# Side-chain replacements in a minibinder for a thiol:disulfide interchange protein

The surface covered by this binder combines helices, short stretches of strand and several loops. It belongs to a thiol:disulfide interchange protein from Thioalkalivibrio.

Target sequence: MVKKPAFWLLALCAALLGATAGASGLPPANPALAEQVEALPEADLIIYSPAEVKHRVTVFTDVNCPFCRRLHTQMDDYLLFDIEIRYAAFPNINNALEQMHGVWCSEDRKSAMSKAKRNEIVKVEGCQSRAVDDQLDIALSNRFLGTPAIVTPRGRVLYGHVTAERLIEILELEAASQ

Starting binder, 72 residues: QDFYDYFEENYDLDDPETKEFFEENKDKLEELAEKYGLPPDESAYFFYQFVKYGGKDIDEYEEFLEYFYDGQ

A model of the two together, with the target as the first chain:
């Protein structure tokens, strides 16, 4: 039985079929995922907002992922393009689960997020965040390939470090499509 | 630093089968890291993701990297 090659080979095949089916080559929209992500309480997210929000994405992040750390260092670029970055937890690397509970349990979650992404220890003894568990469940049930997983308003998923310039291009294309 | 040394130090998936896959494909893995400009920590992350989902074929690993860099 060849289930494992079919799993991520299907993701590769879907990307190739998407490119041949659509002129833009964007990952497919996923309304069910978009609804799941929109239903997440804002109080359960770590949100970086520009002065005027024109676009929103939810970034499923792992504090120990090097691409997630690179995205974080470029936060000002996303905000400059009026893109709100909403972090959701996807602890995917060893020990990230405990660290991310620490981040979500912290009084100042933005400060804790930045510390964790600088490879500083963040821990809150005896506290576990339901938000982390719920957000991880979304990532696992939707079979995200890794981190960062950037979820657009239409539920498209972009993986890895996507520059602010590329992200705004994708978001404008998505907004223009019907 | 060799990305497998980084992988061994930072990930909980070091087993004999994974090490054999690395050793059998070391030259190609290094070629791919150079192609995409991947430092050891980023190469180790992609390698981790690939083997975590049961990947064992170097050509599939190359396709995996192409998806992340060329497919979006």
């Amino acid at each position: 039985m060849v289930k494992k090659p079919a799993f991520w080979l299907l993701a590769l095949c879907a990307a190739l079929l998407g490119a041949t089916a659509g002129a833009s080559g964007l990952p497919p929209a996923n309304p069910a995922l978009a609804e799941q992500v929109e239903a997440l309480p804002e109080a359960d997210l770590i949100i970086y907002s520009p002065a005027e929000v024109k676009h929103r994405v939810t970034v499923f992040t792992d504090v120990n992922c090097p691409f997630c750390r690179r995205l974080h260092t470029q936060m000002d670029d996303y905000l400059l393009f009026d893109i709100e970055i909403r972090y959701a937890a996807f602890p995917n690397i060893n020990n990230a689960l405990e660290q991310m509970h620490g981040v979500w349990c912290s009084e100042d979650r933005k400060s804790a997020m930045s510390k964790a992404k600088r490879n500083e220890i963040v821990k809150v003894e005896g506290c576990q965040s339901r938000a982390v568990d719920d957000q991880l469940d979304i990532a696992l049930s939707n079979r995200f390939l890794g981190t960062p997983a950037i979820v657009t308003p239409r539920g498209r998923v972009l993986y890895g470090h996507v520059t602010a310039e590329r992200l705004i291009e994708i978001l404008e294309l998505e907004a223009a499509s019907q | 630093q060799d990305f497998y040394d980084y992988f061994e130090e930072n990930y909980d998936l070091d087993d004999p089968e994974t090490k054999e896959f690395f050793e059998e494909n070391k030259d190609k893995l290094e070629e791919l890291a150079e192609k995409y400009g991947l430092p050891p920590d980023e190469s180790a992350y992609f390698f981790y993701q690939f083997v975590k989902y049961g990947g064992k074929d170097i050509d599939e690993y190359e396709e995996f990297l192409e998806y992340f860099y060329d497919g979006q």

All structures here are computed, and every rise or fall in binding is a prediction that no measurement has checked. Each design makes its replacements in the running best, initially the starting binder, which cannot be placed reliably on the target.

## Design 1: Y11F

Problem: What follows from removing the hydroxyl of binder loop residue Y11?

Solution: Computed binding stays about level. Neither version docks convincingly, so no contact can be assigned to either ring. The starting binder remains the running best.

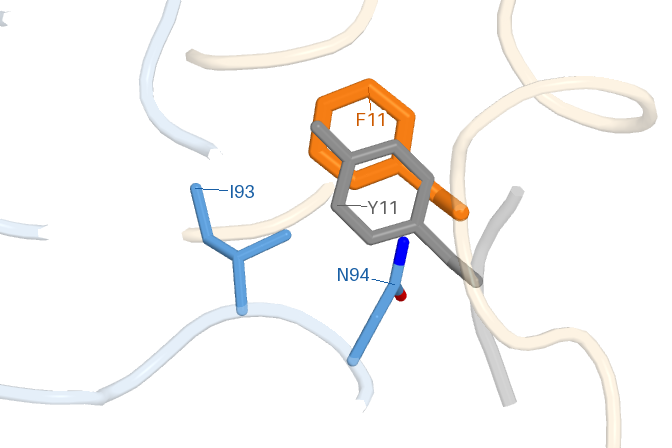
Y11F near target I93 and N94, with the old side chain gray, the new one orange and target residues blue. Here and below, any dashes link polar atoms that lie close in one sampled model; the text goes by what most predictions agree on, which may be fewer bonds.

## Design 2: D12G/E42D

Problem: Binder loop residue D12 loses its side chain, while E42 in helix 3 becomes a shorter acid. How does the pair fare?

Solution: It is inferior by the score and is dropped. The placement is still uncertain, so contacts offer no explanation, and neither replacement can be blamed individually.

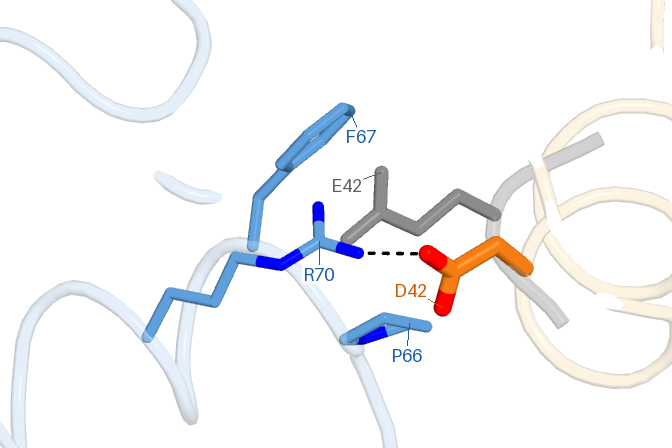
E42D near target P66, F67 and R70.

## Design 3: E60D

Problem: Does shortening the acid at position 60, in binder helix 4, matter?

Solution: The predicted effect is neutral. The charge is preserved and the binder still lacks a reliable position. E60 stays.

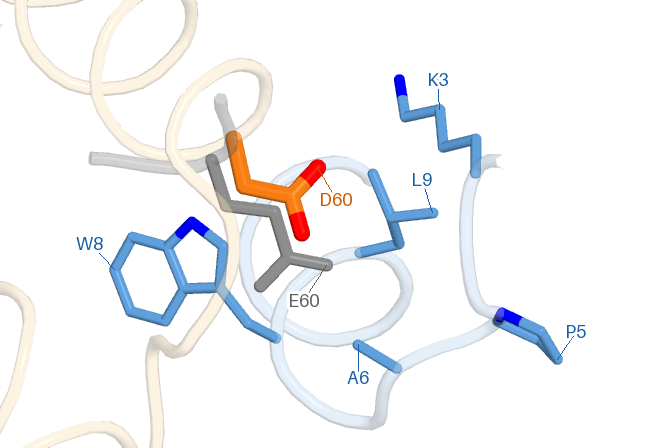
E60D near target K3, P5, W8 and L9.

## Design 4: E42D/G71Y

Problem: What happens when the shorter acid in helix 3 is paired with tyrosine in place of glycine in the binder's terminal loop?

Solution: The modelled interface improves, and this becomes the running best. A credible pose now appears. Binder D42 lies against target F67 and forms a salt bridge with target R70. Binder Y71 rests on target G25, L26 and P27, with a backbone hydrogen bond to R166.

An acid complements arginine, and an aromatic ring can cover nonpolar surface that glycine cannot. Both may help, but neither replacement is tested alone.

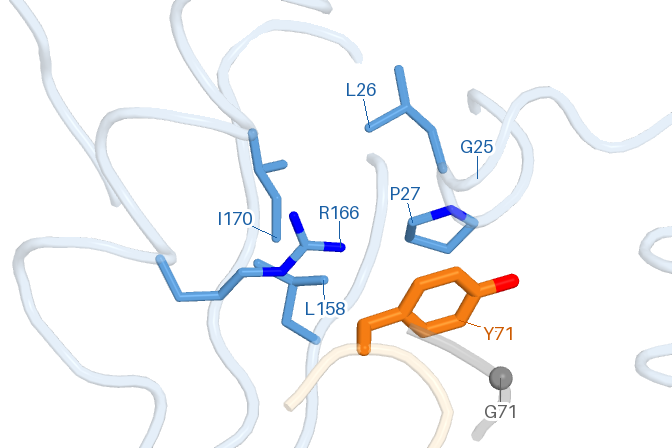
G71Y, with the old binder laid onto the new pose, near target G25, L26, P27 and R166.

## Design 5: P39T

Problem: A proline in the loop before binder helix 3 becomes threonine. Which way does the prediction move?

Solution: Computed binding goes up, and T39 is kept. Neither residue makes lasting contact with the target, but nearby binder D41 now meets target P66. Releasing proline's backbone constraint may let the start of the helix settle differently.

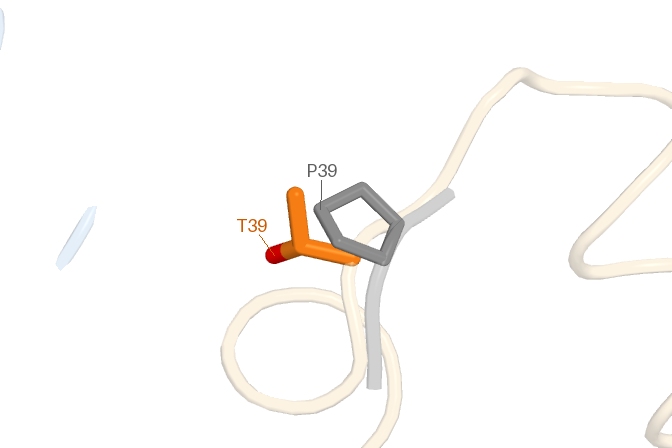
P39T, with no target residue close enough to be drawn.

## Design 6: D70Q

Problem: What does exchanging an acid for a neutral amide at the end of binder helix 4 do?

Solution: The modelled interaction gets stronger, so Q70 joins the running best. Position 70 has no persistent target partner before or after, yet binder Q49 gains a hydrogen bond to the backbone of target L145. The effect seems indirect, perhaps reflecting glutamine's greater helix preference or less repulsion within this acidic binder.

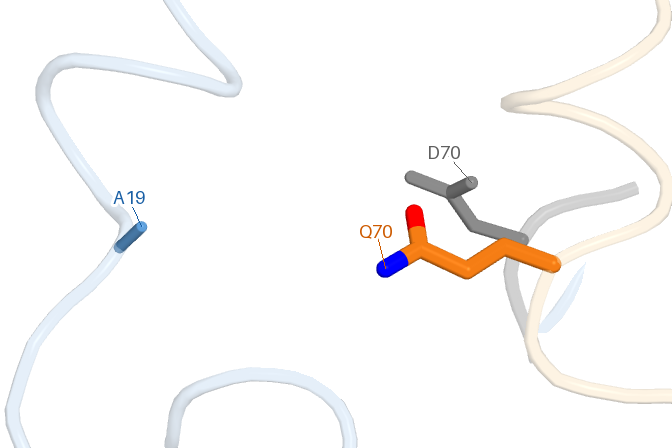
D70Q near target A19.

## Design 7: F68I

Problem: How does branched isoleucine compare with phenylalanine at position 68 of binder helix 4?

Solution: Computed binding goes down sharply, and F68 stays. The ring covers target Y159 and G160, whereas isoleucine reaches only Y159. Elsewhere, binder D12 loses target N94, binder Y48 loses target I93, and binder Q49 loses its bond to the L145 backbone. A flat ring probably suits the surface exposed by glycine and helps hold the wider interface in place.

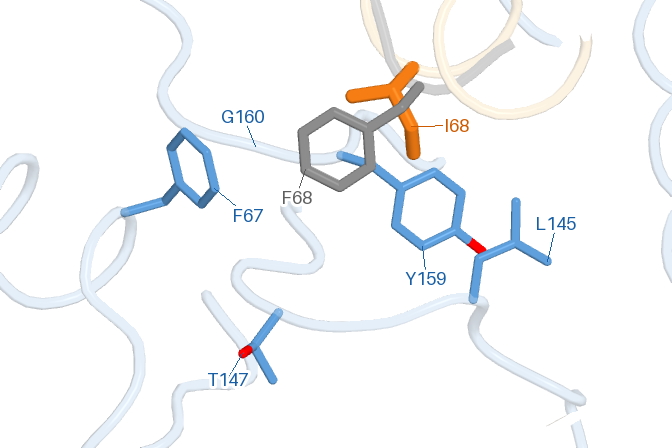
F68I near target F67, L145, Y159 and G160.

## Design 8: E63M

Problem: What comes of replacing an acid with methionine in binder helix 4?

Solution: The design is roughly equal by the score and is not adopted. Binder E63 grazes target L12, and M63 merely grazes target W8. Binder Y67 also loses contact with target L145. The nonpolar side chain apparently finds little to bury itself against.

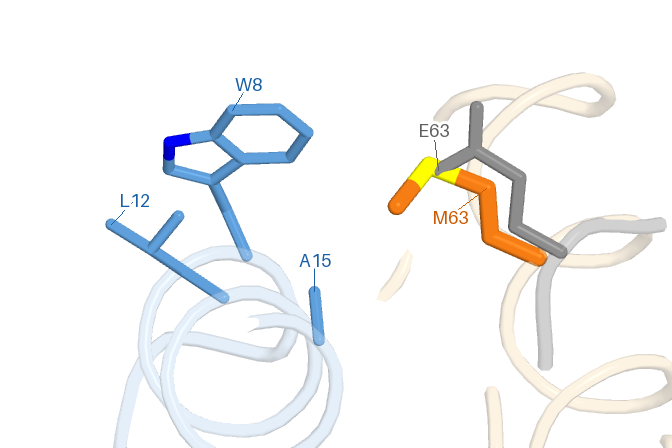
E63M near target W8, L12 and A15.

## Design 9: Y48N

Problem: Binder helix 3 trades a tyrosine for the smaller, polar asparagine. What is the result?

Solution: The modelled interface deteriorates severely, and the replacement is discarded. Binder Y48 lies against target I93 and hydrogen-bonds to the N92 backbone. With N48, the binder can no longer be placed reliably. Asparagine can form hydrogen bonds too, so the loss likely reflects tyrosine's reach and broad ring.

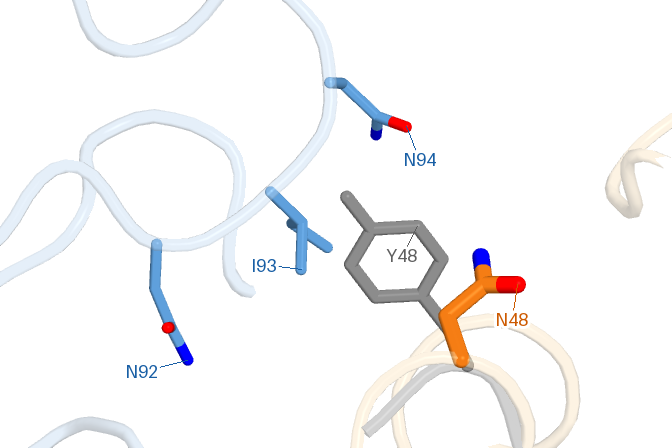
Y48N near target N92, I93 and N94.

## Design 10: D41W

Problem: How does tryptophan fare in place of aspartate early in binder helix 3?

Solution: The predicted effect is strongly negative, so D41 stays. Aspartate sits against target P66, which tryptophan only brushes, and the binder shifts. Binder K52 and Y53 lose their contacts with target N92, and binder Y67 leaves target A15. The bulky ring may not fit the original arrangement.

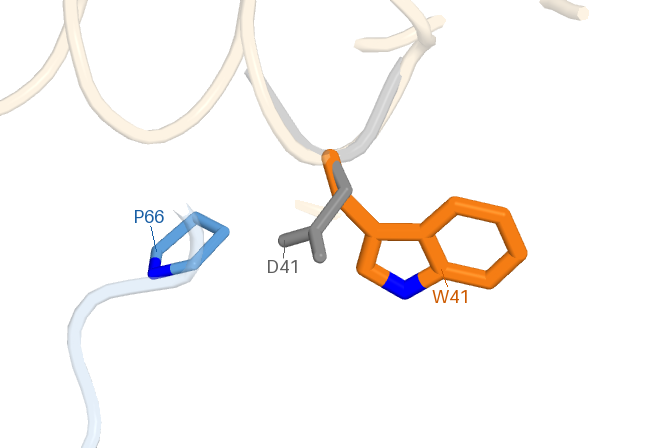
D41W near target P66.

## Design 11: E60F

Problem: What does an aromatic ring do at position 60 of binder helix 4?

Solution: The modelled interaction gets weaker, and E60 is retained. Glutamate makes glancing contact with target W8, while phenylalanine finds no regular partner. That small difference hardly explains the decline, though an unburied ring may be less suitable here than an acid.

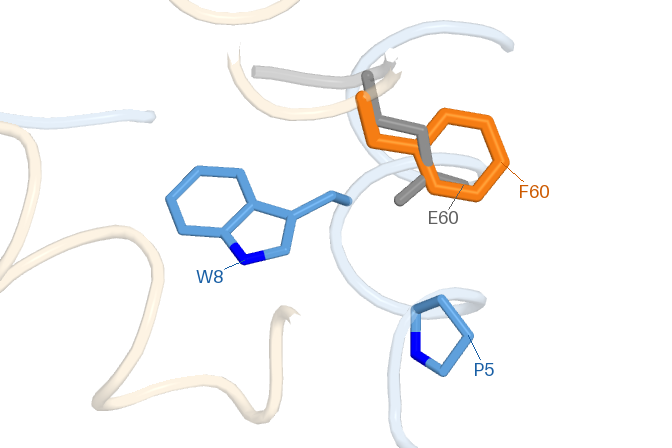
E60F near target P5 and W8.

## Design 12: Y53N/Y67Q

Problem: Two binder tyrosines, in helices 3 and 4, become amides. How does the design compare?

Solution: Computed binding is essentially unchanged, and both tyrosines stay. Binder Y53 hydrogen-bonds to target N92, while N53 has no stable contact. Binder Y67 covers target A15, L145 and Y159, but Q67 only skims the last two. Binder Q49 also loses its bond to the L145 backbone. These losses do not explain the level outcome, and the two replacements' effects cannot be separated.

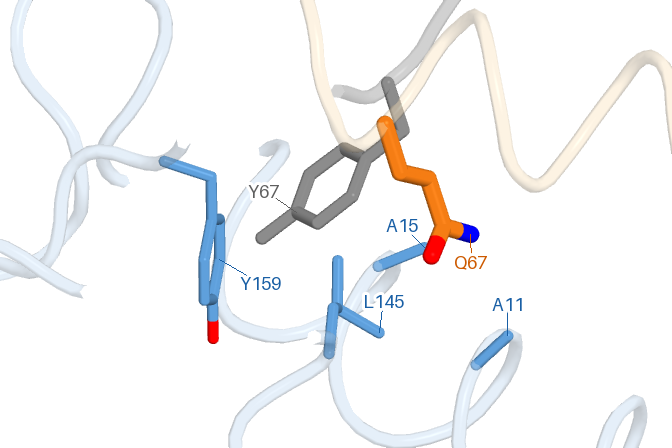
Y67Q near target A15, L145 and Y159.

## Design 13: F68M

Problem: What happens with flexible methionine at position 68 of binder helix 4?

Solution: The design is far inferior by the score and is set aside. Methionine keeps target Y159 and adds L145 but gives up G160, and binder K52 loses target N92. Both methionine and isoleucine miss G160, suggesting that the ring's shape matters beyond its nonpolar character.

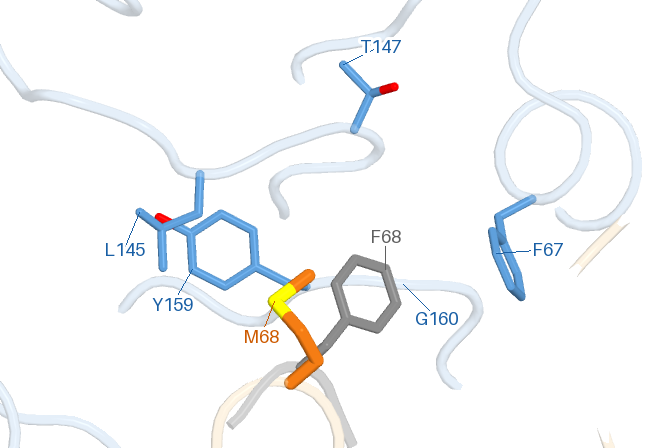
F68M near target L145, Y159 and G160.

## Design 14: F50V

Problem: A phenylalanine in binder helix 3 shrinks to valine. What is the effect?

Solution: The predicted effect is positive, and V50 enters the running best. Neither side chain consistently touches the target. Binder Y53 gains a hydrogen bond to the target N92 backbone, and binder F68 gains contact with target F67. Meanwhile, binder Y48 and K52 lose their bonds to the N92 backbone, and Q49 loses its bond to the L145 backbone. Valine may let the helices repack, but this mixed exchange does not clearly explain the gain.

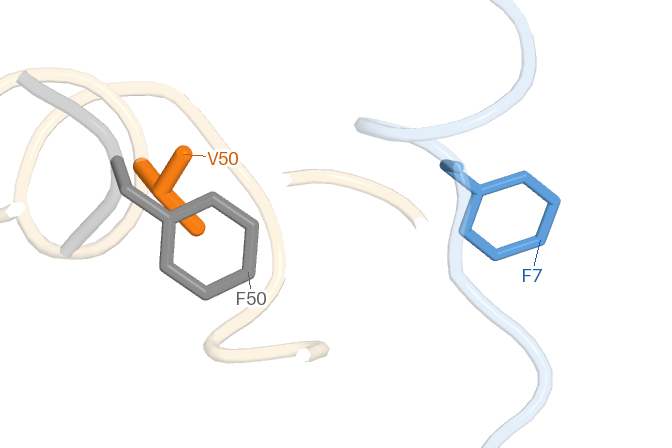
F50V near target F7.

## Design 15: Q49M

Problem: Does it matter if glutamine in binder helix 3 becomes the similarly sized methionine?

Solution: The modelled interaction holds about steady, and Q49 is kept. Its hydrogen bond to target N92 gives way to methionine packing against the same residue. Either kind of contact appears acceptable.

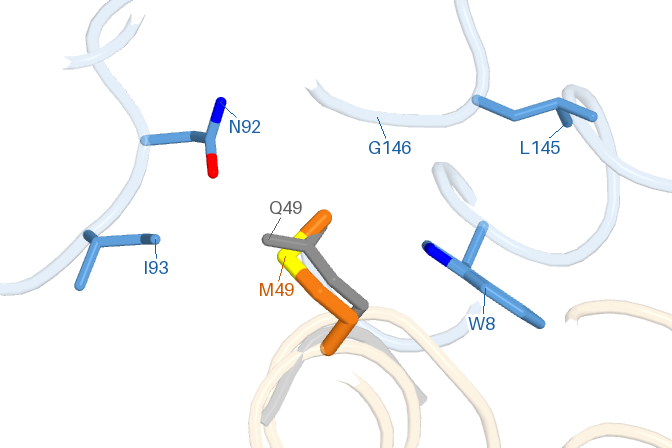
Q49M near target W8, N92, I93 and L145.

## The resulting binder

Design 14 is the overall best, carrying P39T/E42D/F50V/D70Q/G71Y. It is far superior to the start by the score, and its interface is predicted with confidence.

Final sequence: QDFYDYFEENYDLDDPETKEFFEENKDKLEELAEKYGLTPDDSAYFFYQVVKYGGKDIDEYEEFLEYFYQYQ

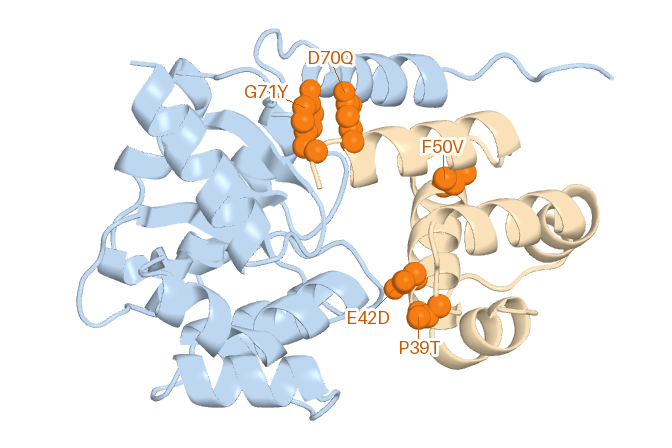
The whole final complex, with the target pale blue, the binder pale orange and side chains that differ from the start as orange spheres.

## What this target wants

The predictions favor aromatic side chains spread across the site. The clearest cases are binder F68, over target F67, Y159 and G160, and binder Y48, against target I93 and now hydrogen-bonded to the N94 backbone. Binder Y45, F46 and F64 add contacts around target P66, F67, I93 and L145, although they are never varied.

Also favored, as a pair, are a short acid at binder position 42 facing target R70 and a tyrosine at 71 over target G25, L26 and P27. Away from direct contact, threonine at 39, valine at 50 and glutamine at 70 each raise computed binding. Binder positions 49 and 63 tolerate methionine, and 53 and 67 together tolerate amides.

The predictions argue against isoleucine or methionine at binder position 68, asparagine at 48, and large rings in place of the acids at 41 and 60.